This site on a DUF7878 domain-containing protein from a Chloroflexota bacterium poses a problem of mixed charge. Arginines and acidic residues lie side by side across loops and helices, with a few hydrophobic side chains among them. The binder, an antibody Fv, has to replace the water around these charges with suitable partners.

Target sequence: MISIDFRDARIDGRRPTERHEVLLRIVARLVVTDDGTELFAESEFPIVELAQHLWRWLRVGAVNNSGFTYKSMESEQEDLLWFARESDGWSIGSADRKIAAGVRLEEIRTASERFVDRVSVEIPGSLGVPVRDVIVGS

Starting Fv: VH: EVKLVESGGGLVKPGGSLKLSCAASGFTLENKYMSWVRQTADKRLEWVASILAGDSTKYSGSVKGRFTISRDIARNILYLQMSSLRSEDTAMYYCARFIIRYNAFLYWGQGTLVTVSA VL: DVVVTQTPLSLPVSLGDQASISCRSSQSNVGFGYTLYIEWYLQKPGQSPKLLIYKNSNRFSGVPDRFSGSGSGTDFTLKISRVEAEDLGVYYCFQDGDESYTFGGGTKLEIK

Co-folded model of the target and the binder:
């Protein structure tokens, strides 16, 4: 089963007070696993911005079987995480790397929902930074 | 390619006003962390003002109440409206984009010179 | 209020020398769960400042490995292992602190 997790969340730089900072100064090691086997890891990943993009995709794109792409607002050139529909199921990747293939959309949706929920609960609890309005707001 | 081009500098008398512009290309200004930074003749760099997501603004104490940072999203132009100018405001004014990933002003224009002299 | 003190203000060298520039922040790390960093810029004659080192010790893309940043807490150092002509200019340290964005006073690296 695919999981999208994070480890060692921290504030990178000064404590965020503005929306832009909350999206980008909360970083962690992003980890994609399949039944506990690590398929992908990336350090200093902006997990709150990813959660915002996943939340938006879950509301519309996932319902419509549309792909997902996440580009950071600071670095608009590179797909930091993507989900693509293919003939044999779905693929998960980052930039030019395919992380997993033949995945059911339902697994990706469940992993994404769980990730958004974890960010929404754990970041305020561990770092004292409210994130819900940033994730679900526009 | 990210590019910033400042304009609107010039000679102005103390107490006067001036509006600086910064034309941005290669990215859109909406919700970006944009700043003005100035360099005096002694080469010291001083942060002046920033505009953040949702158009939240911050000012250095030396300019608060006299300067206003703003942007026109449709034209992709950053502004600095300067009022009640003083001789110590004489500087090269740079438009700069702060990138949180690098914790730094990564992109700078070439600057526009403001001279405040009687 | 953060004060960032940079020394020396002028650093005359011969080409090939090692150079060392110090930066001290008046702000200690305070608060839990976050880290304050020092960045380094070089401004060559006639140019705007350019990023060299970010988050204390990381070289920005294209910066030669003769540049190195180190330090923690309040004391930080930029070193150039062998000065070349293209390294001449004014070096600034920078801190994005709790309430302000503060540059050091600058260090002019110049030929003896």
């Amino acid at each position: 089963m695919i999981s999208i997790d994070f480890r060692d969340a921290r504030i990178d730089g000064r404590r965020p007070t503005e929306r832009h900072e909350v999206l980008l100064r909360i970083v962690a090691r992003l980890v994609v696993t399949d039944d506990g086997t690590e398929l992908f890891a990336e350090s200093e990943f902006p997990i709150v911005e990813l959660a915002q993009h996943l939340w938006r995709w879950l509301r519309v794109g996932a319902v419509n079987n549309s792909g997902f792409t996440y580009k950071s607002m600071e670095s608009e050139q590179e797909d930091l995480l993507w989900f693509a529909r293919e003939s044999d199921g779905w693929s998960i990747g980052s930039a030019d790397r395919k992380i997993a293939a033949g995945v059911r959309l339902e697994e990706i949706r469940t992993a994404s929902e769980r990730f958004v929920d974890r960010v929404s609960v754990e970041i305020p609890g561990s770092l004292g930074v409210p994130v819900r309005d940033v994730i679900v707001g526009s | 390619e990210v590019k910033l081009v400042e304009s609107g500098g010039g000679l102005v008398k103390p107490g006067g006003s001036l509006k600086l512009s910064c034309a941005a290309s290669g990215f859109t200004l909406e919700n970006k962390y944009m700043s003005w930074v100035r360099q005096t003749a002694d080469k010291r760099l001083e942060w002046v003002a920033s505009i953040l997501a949702g158009d939240s603004t911050k000012y250095s104490g030396s300019v608060k109440g006299r300067f206003t940072i703003s942007r026109d999203i449709a034209r992709n132009i950053l502004y600095l409206q300067m009022s009640s100018l003083r001789s110590e405001d004489t500087a090269m004014y740079y438009c700069a984009r702060f990138i949180i990933r690098y914790n730094a002003f990564l992109y700078w224009g070439q600057g526009t010179l403001v001279t405040v002299s009687a | 209020d953060v004060v960032v003190t940079q020394t020396p203000l002028s650093l005359p060298v011969s080409l090939g020398d090692q150079a060392s520039i110090s930066c001290r922040s008046s702000q200690s790390n305070v608060g839990f769960g976050y880290t304050l960093y020092i960045e380094w810029y070089l401004q060559k004659p006639g140019q705007s400042p350019k990023l060299l080192i970010y988050k204390n010790s990381n070289r920005f893309s294209g910066v030669p490995d003769r540049f190195s940043g180190s330090g923690s807490g309040t004391d930080f150092t930029l070193k150039i292992s062998r000065v070349e002509a293209e390294d001449l200019g004014v070096y600034y340290c920078f801190q994005d602190g709790d309430e302000s964005y503060t540059f050091g006073g600058g260090t002019k690296l110049e030929i003896k």

All structures and effects on binding here are computed predictions, not measurements. Binder residues are marked VH or VL and numbered sequentially along each chain; unmarked residues belong to the target. Each variant is built on, and compared with, the best design so far, called the template.

## Variant 1: CDR-H2 and CDR-L1

The predicted binding verdict on VH Gly54Tyr with VL Gly33Gln/Tyr34Gln is an improvement. VH Gly54 has no stable contact, whereas tyrosine lies against the helical Arg19 and hydrogen-bonds to it. VL Gln34 trades the old ring's packing on Ile11 and Arg15 for packing on Arg14 and Arg15, plus a hydrogen bond to the Arg15 backbone. VL Gln33 only grazes the target. The credit cannot be divided, and all three enter the template.

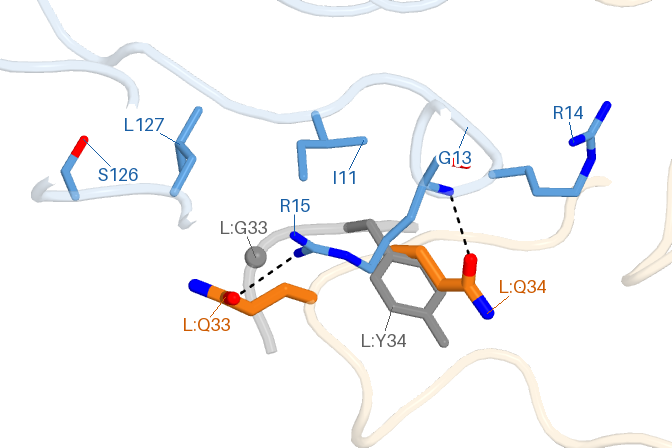
VL Gly33Gln/Tyr34Gln near Arg14, Arg15 and Ser126, with old side chains gray, new ones orange and target residues blue. Each close-up shows one of several predicted models, with close polar atoms joined by dashes; some don't hold up in repeat predictions, and the text doesn't count them.

## Variant 2: VH 52 and 100

Versus the template, VH Leu52Lys/Ile100Val is predicted to be the weaker binder. The lysine forms a salt bridge with Glu18 but gives up leucine's packing on Glu18 and His20. Valine, one carbon smaller than isoleucine, keeps Leu24, Arg25 and Glu74 but no longer reaches Glu21. An exposed salt bridge may be poor payment for the lost packing.

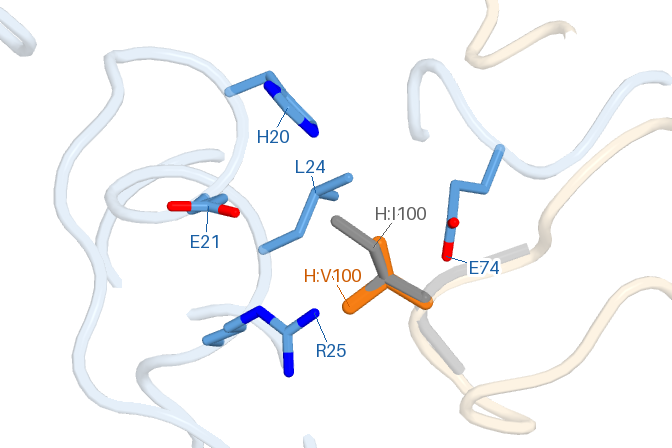
VH Ile100Val with Glu21, Leu24, Arg25 and Glu74.

## Variant 3: VL 35

Following VL Thr35Leu, predicted affinity decreases. The backbone hydrogen bond to Gly13 survives and another forms with Ile11, while neighboring VL Gln34 shifts from Arg14 to Ile11. These contacts do not clearly explain the loss, though the β-branched threonine may support the loop's shape better.

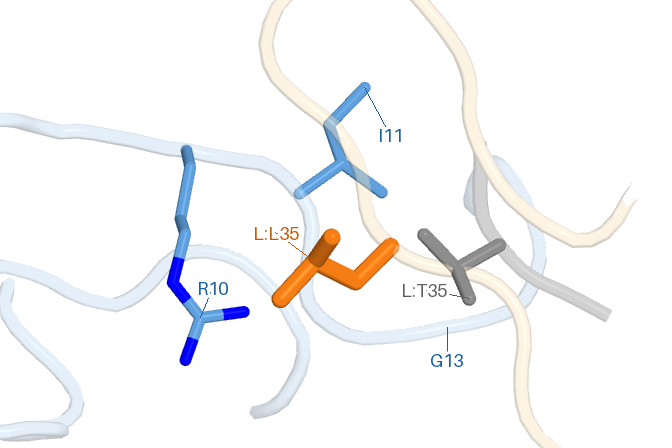
VL Thr35Leu near Arg10, Ile11 and Gly13.

## Variant 4: VH 52 and VL 37

Modelled affinity after VH Leu52Lys with VL Tyr37His is sharply reduced. This time the lysine hardly meets Glu18, so leucine's packing goes uncompensated. The shorter histidine still rests on Asp12 but loses tyrosine's hydrogen bond to it and the packing on Gly13. Either substitution could be responsible.

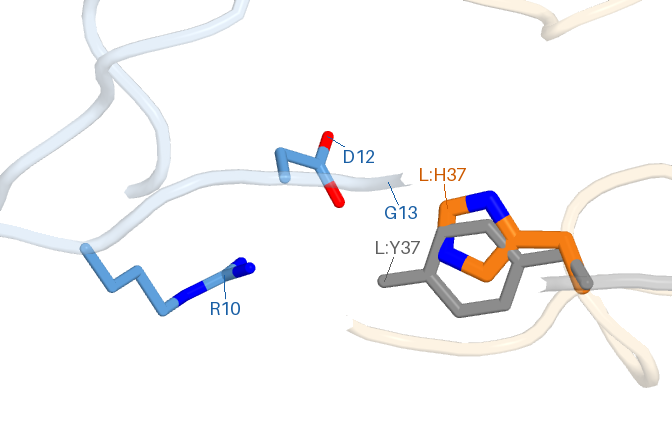
VL Tyr37His beside Arg10, Asp12 and Gly13.

## Variant 5: VL 96

If VL Asp96Gly is tested, it should come out behind the template. This CDR-L3 aspartate forms salt bridges with both Arg14 and Arg25, and glycine keeps neither. Removing the side chain probably leaves the arginines without a polar partner and may loosen the loop.

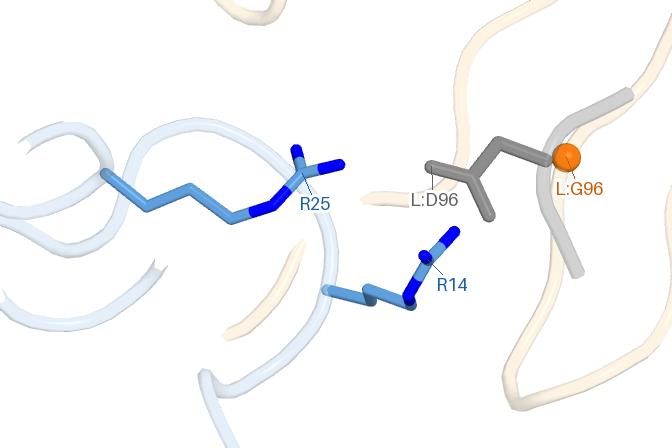
VL Asp96Gly with Arg14 and Arg25.

## Variant 6: VL 98

For VL Asp98Arg, the computed verdict is better binding. Both residues merely brush Arg14, so direct contact does not explain the gain. The differences appear elsewhere: VH Ala53 makes a backbone hydrogen bond to His20, VH Lys58 pairs with Glu21, and VH Tyr54 gains packing on Leu23 while losing its hydrogen bond to Arg19. The substitution is carried forward.

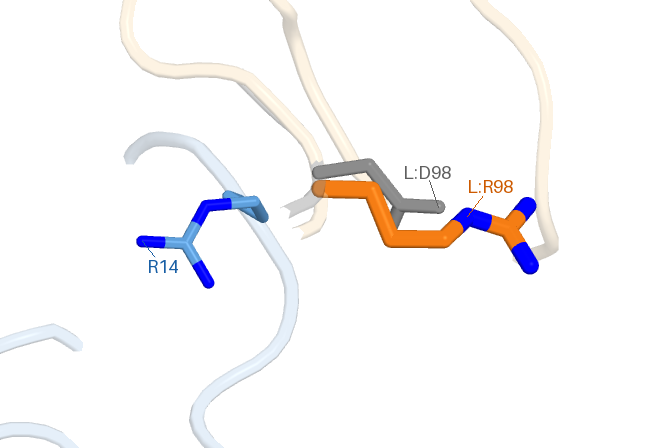
VL Asp98Arg near Arg14.

## Variant 7: VH 54 and 58, VL 34

Against the template, VH Tyr54Asp/Lys58Arg with VL Gln34Tyr is expected to be a much weaker binder. Aspartate might seem a natural partner for Arg19, yet it finds no lasting contact, and the ring's packing on Arg19 and Leu23 disappears. VH Arg58 pairs with Glu18 instead of Glu21, and VL Tyr34 lacks glutamine's bond to the Arg15 backbone. The lost ring and hydrogen bond are plausible causes, though neither is isolated.

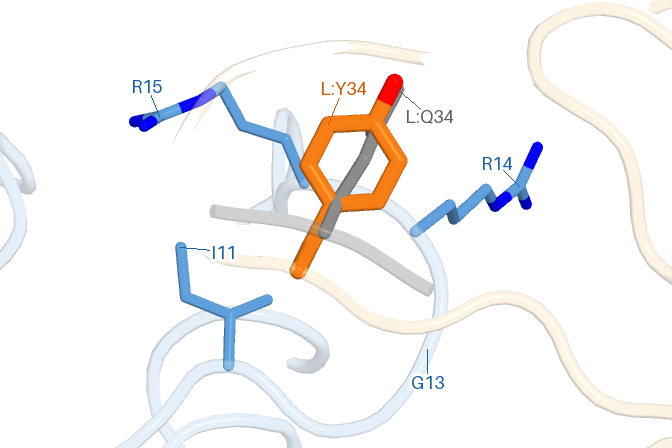
VL Gln34Tyr beside Ile11, Arg14 and Arg15.

## Variant 8: VH 31 and 33

With VH Asn31Lys/Tyr33Thr, affinity is predicted to increase. In CDR-H1, threonine hydrogen-bonds to His20 where tyrosine packed against it, while the lysine only skims Met73. VH Tyr54 now also covers His20 and Met73, suggesting that the smaller neighbor lets it settle more closely. Some contacts, including the VH Lys58 bridge to Glu21, are lost. Both substitutions join the template.

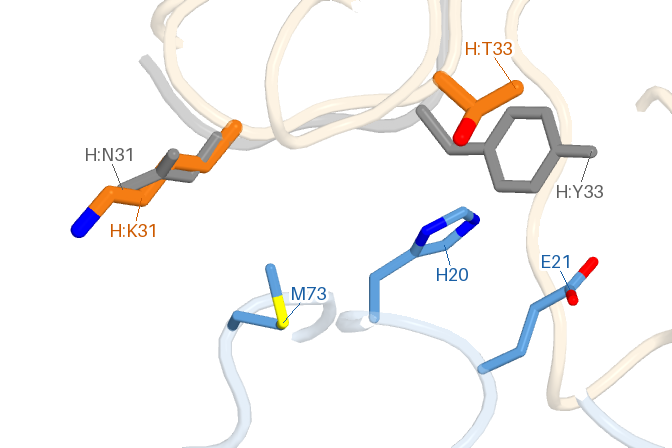
VH Asn31Lys/Tyr33Thr near His20, Glu21 and Met73.

## Variant 9: VL 36

Expected affinity after VL Leu36Ile is essentially unchanged. Both isomers pack on Arg14, whose long side chain apparently accepts either hydrophobic shape. The template keeps leucine.

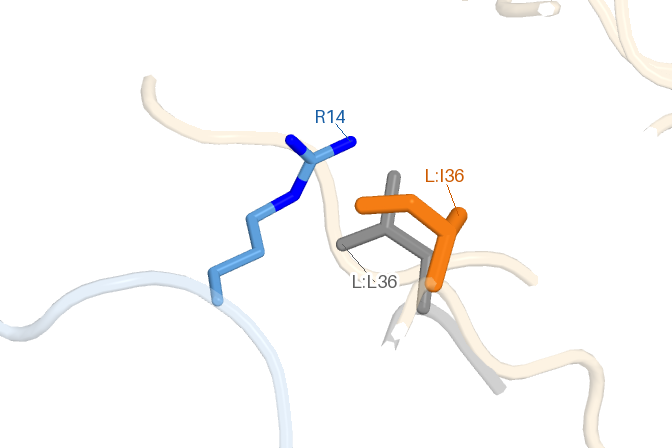
VL Leu36Ile next to Arg14.

## Variant 10: VH 52, 53 and 100

Put to the test, VH Leu52His/Ala53Ile/Ile100Arg should fall far behind the template. The arginine gains salt bridges with Asp12 and Glu74, and the new isoleucine reaches Met73. However, the histidine loses Glu18, VH Thr33 and VH Tyr54 let go of His20, and VH Ser56 loses its bond to Glu18. Extra bulk may disturb the fit around His20, and the arginine may pay for sitting against Arg25.

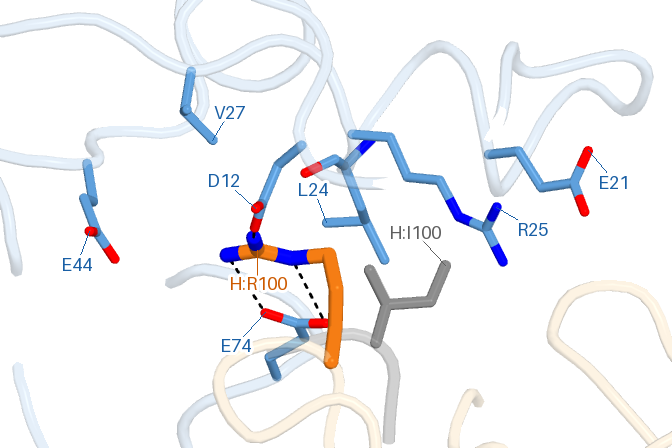
VH Ile100Arg among Asp12, Leu24, Arg25 and Glu74.

## Variant 11: VH 56 and 97

The modelled verdict on VH Ser56Leu/Arg97Lys is weaker binding. Leucine cannot reproduce serine's hydrogen bond to Glu18, and lysine fails to keep arginine's bond to the Glu74 backbone. Conserving a charge does not necessarily conserve hydrogen-bond geometry.

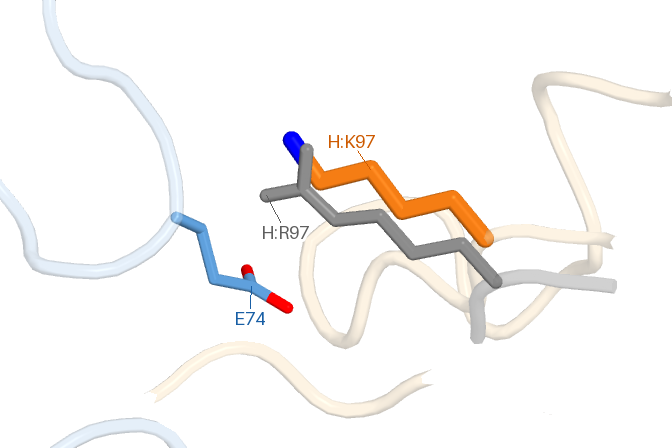
VH Arg97Lys near Glu74.

## Variant 12: VH 30 and 54, VL 98

Compared with the template, VH Glu30Ser/Tyr54Gly with VL Arg98Asp is predicted to bind more weakly. Neither residue at VH 30 holds a contact, and VL 98 stays at the fringe of Arg14. Glycine abandons Arg19, His20, Leu23 and Met73. That is the most visible loss, but reversing the earlier VL 98 substitution may also count.

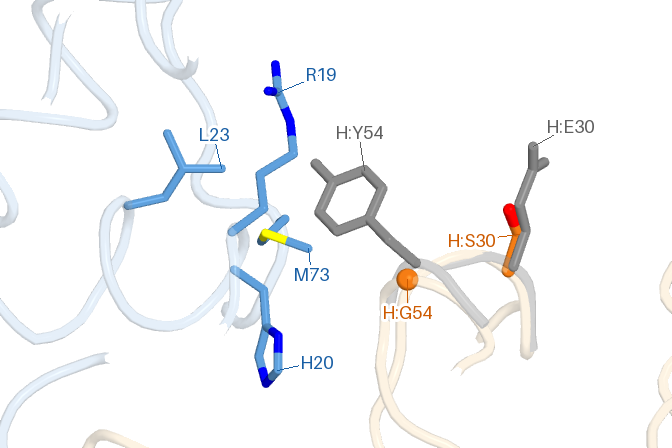
VH Glu30Ser/Tyr54Gly with Arg19, His20, Leu23 and Met73.

## Variant 13: VH 54, VL 96 and 98

Following VH Tyr54Phe with VL Asp96Asn/Arg98Phe, predicted affinity is roughly maintained. Phenylalanine at VH 54 covers the same residues as tyrosine, suggesting that the ring matters more than the hydroxyl. VL Asn96 loses both salt bridges but makes a backbone hydrogen bond to Arg14, and VL Phe98 remains peripheral. The charge at VL 96 may therefore be dispensable, unless the other substitutions mask a cost. The template stays.

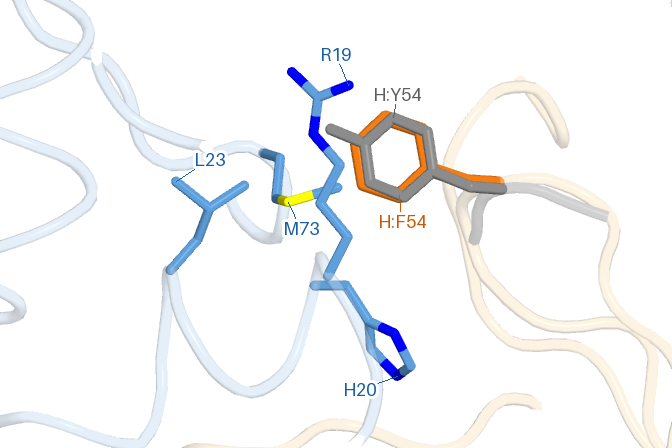
VH Tyr54Phe against Arg19, His20, Leu23 and Met73.

## Variant 14: VL 37

Computed affinity after VL Tyr37Asn is reduced. Asparagine loses the hydrogen bond to Asp12 and the packing on Asp12 and Gly13. Like histidine earlier, it seems too short to do tyrosine's job.

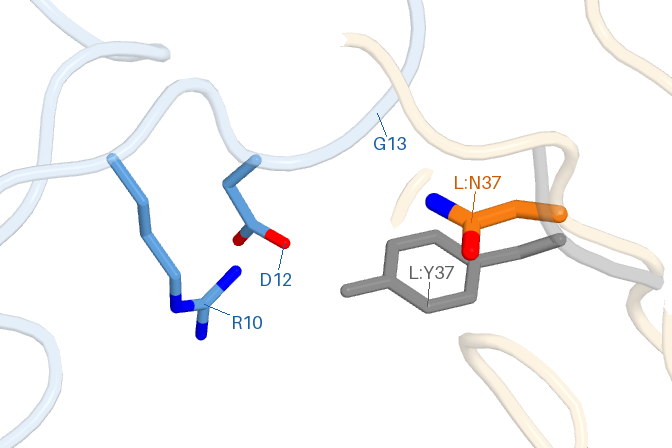
VL Tyr37Asn near Arg10, Asp12 and Gly13.

## What this target wants

The best design is variant 8, which carries VH Asn31Lys/Tyr33Thr/Gly54Tyr and VL Gly33Gln/Tyr34Gln/Asp98Arg. It is predicted to bind far better than the starting Fv, with a confidently modelled interface.

Final Fv: VH: EVKLVESGGGLVKPGGSLKLSCAASGFTLEKKTMSWVRQTADKRLEWVASILAYDSTKYSGSVKGRFTISRDIARNILYLQMSSLRSEDTAMYYCARFIIRYNAFLYWGQGTLVTVSA VL: DVVVTQTPLSLPVSLGDQASISCRSSQSNVGFQQTLYIEWYLQKPGQSPKLLIYKNSNRFSGVPDRFSGSGSGTDFTLKISRVEAEDLGVYYCFQDGRESYTFGGGTKLEIK

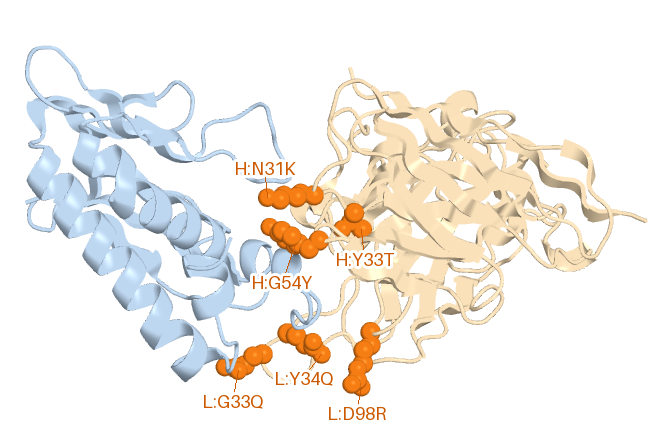
The final complex, with the target pale blue, the binder pale orange and side chains that differ from the start as orange spheres.

Around His20, the predictions favor an aromatic ring at VH 54, leucine at VH 52, and small hydroxyl-bearing residues at VH 33 and VH 56 to bond with His20 and Glu18. In CDR-H3, they favor VH Ile100 against Glu21, Leu24 and Arg25, and VH Arg97 at the Glu74 backbone. Several of these preferences rest on combined substitutions.

Along the loop from Asp12 to Arg15, they favor VL Gln34 for backbone hydrogen bonding, threonine at VL 35, leucine or isoleucine at VL 36, and the reach of VL Tyr37. VL 96 suits aspartate, or possibly asparagine, facing Arg14 and Arg25. At VL 98, arginine is preferred to aspartate for reasons that remain unclear.

The changes to avoid are removing the VH 54 ring, shortening VL 37, stripping VL 96 to glycine, and trading hydrophobic packing for charge at VH 52 or VH 100. Even on this highly charged surface, a new salt bridge is no assurance of better predicted binding.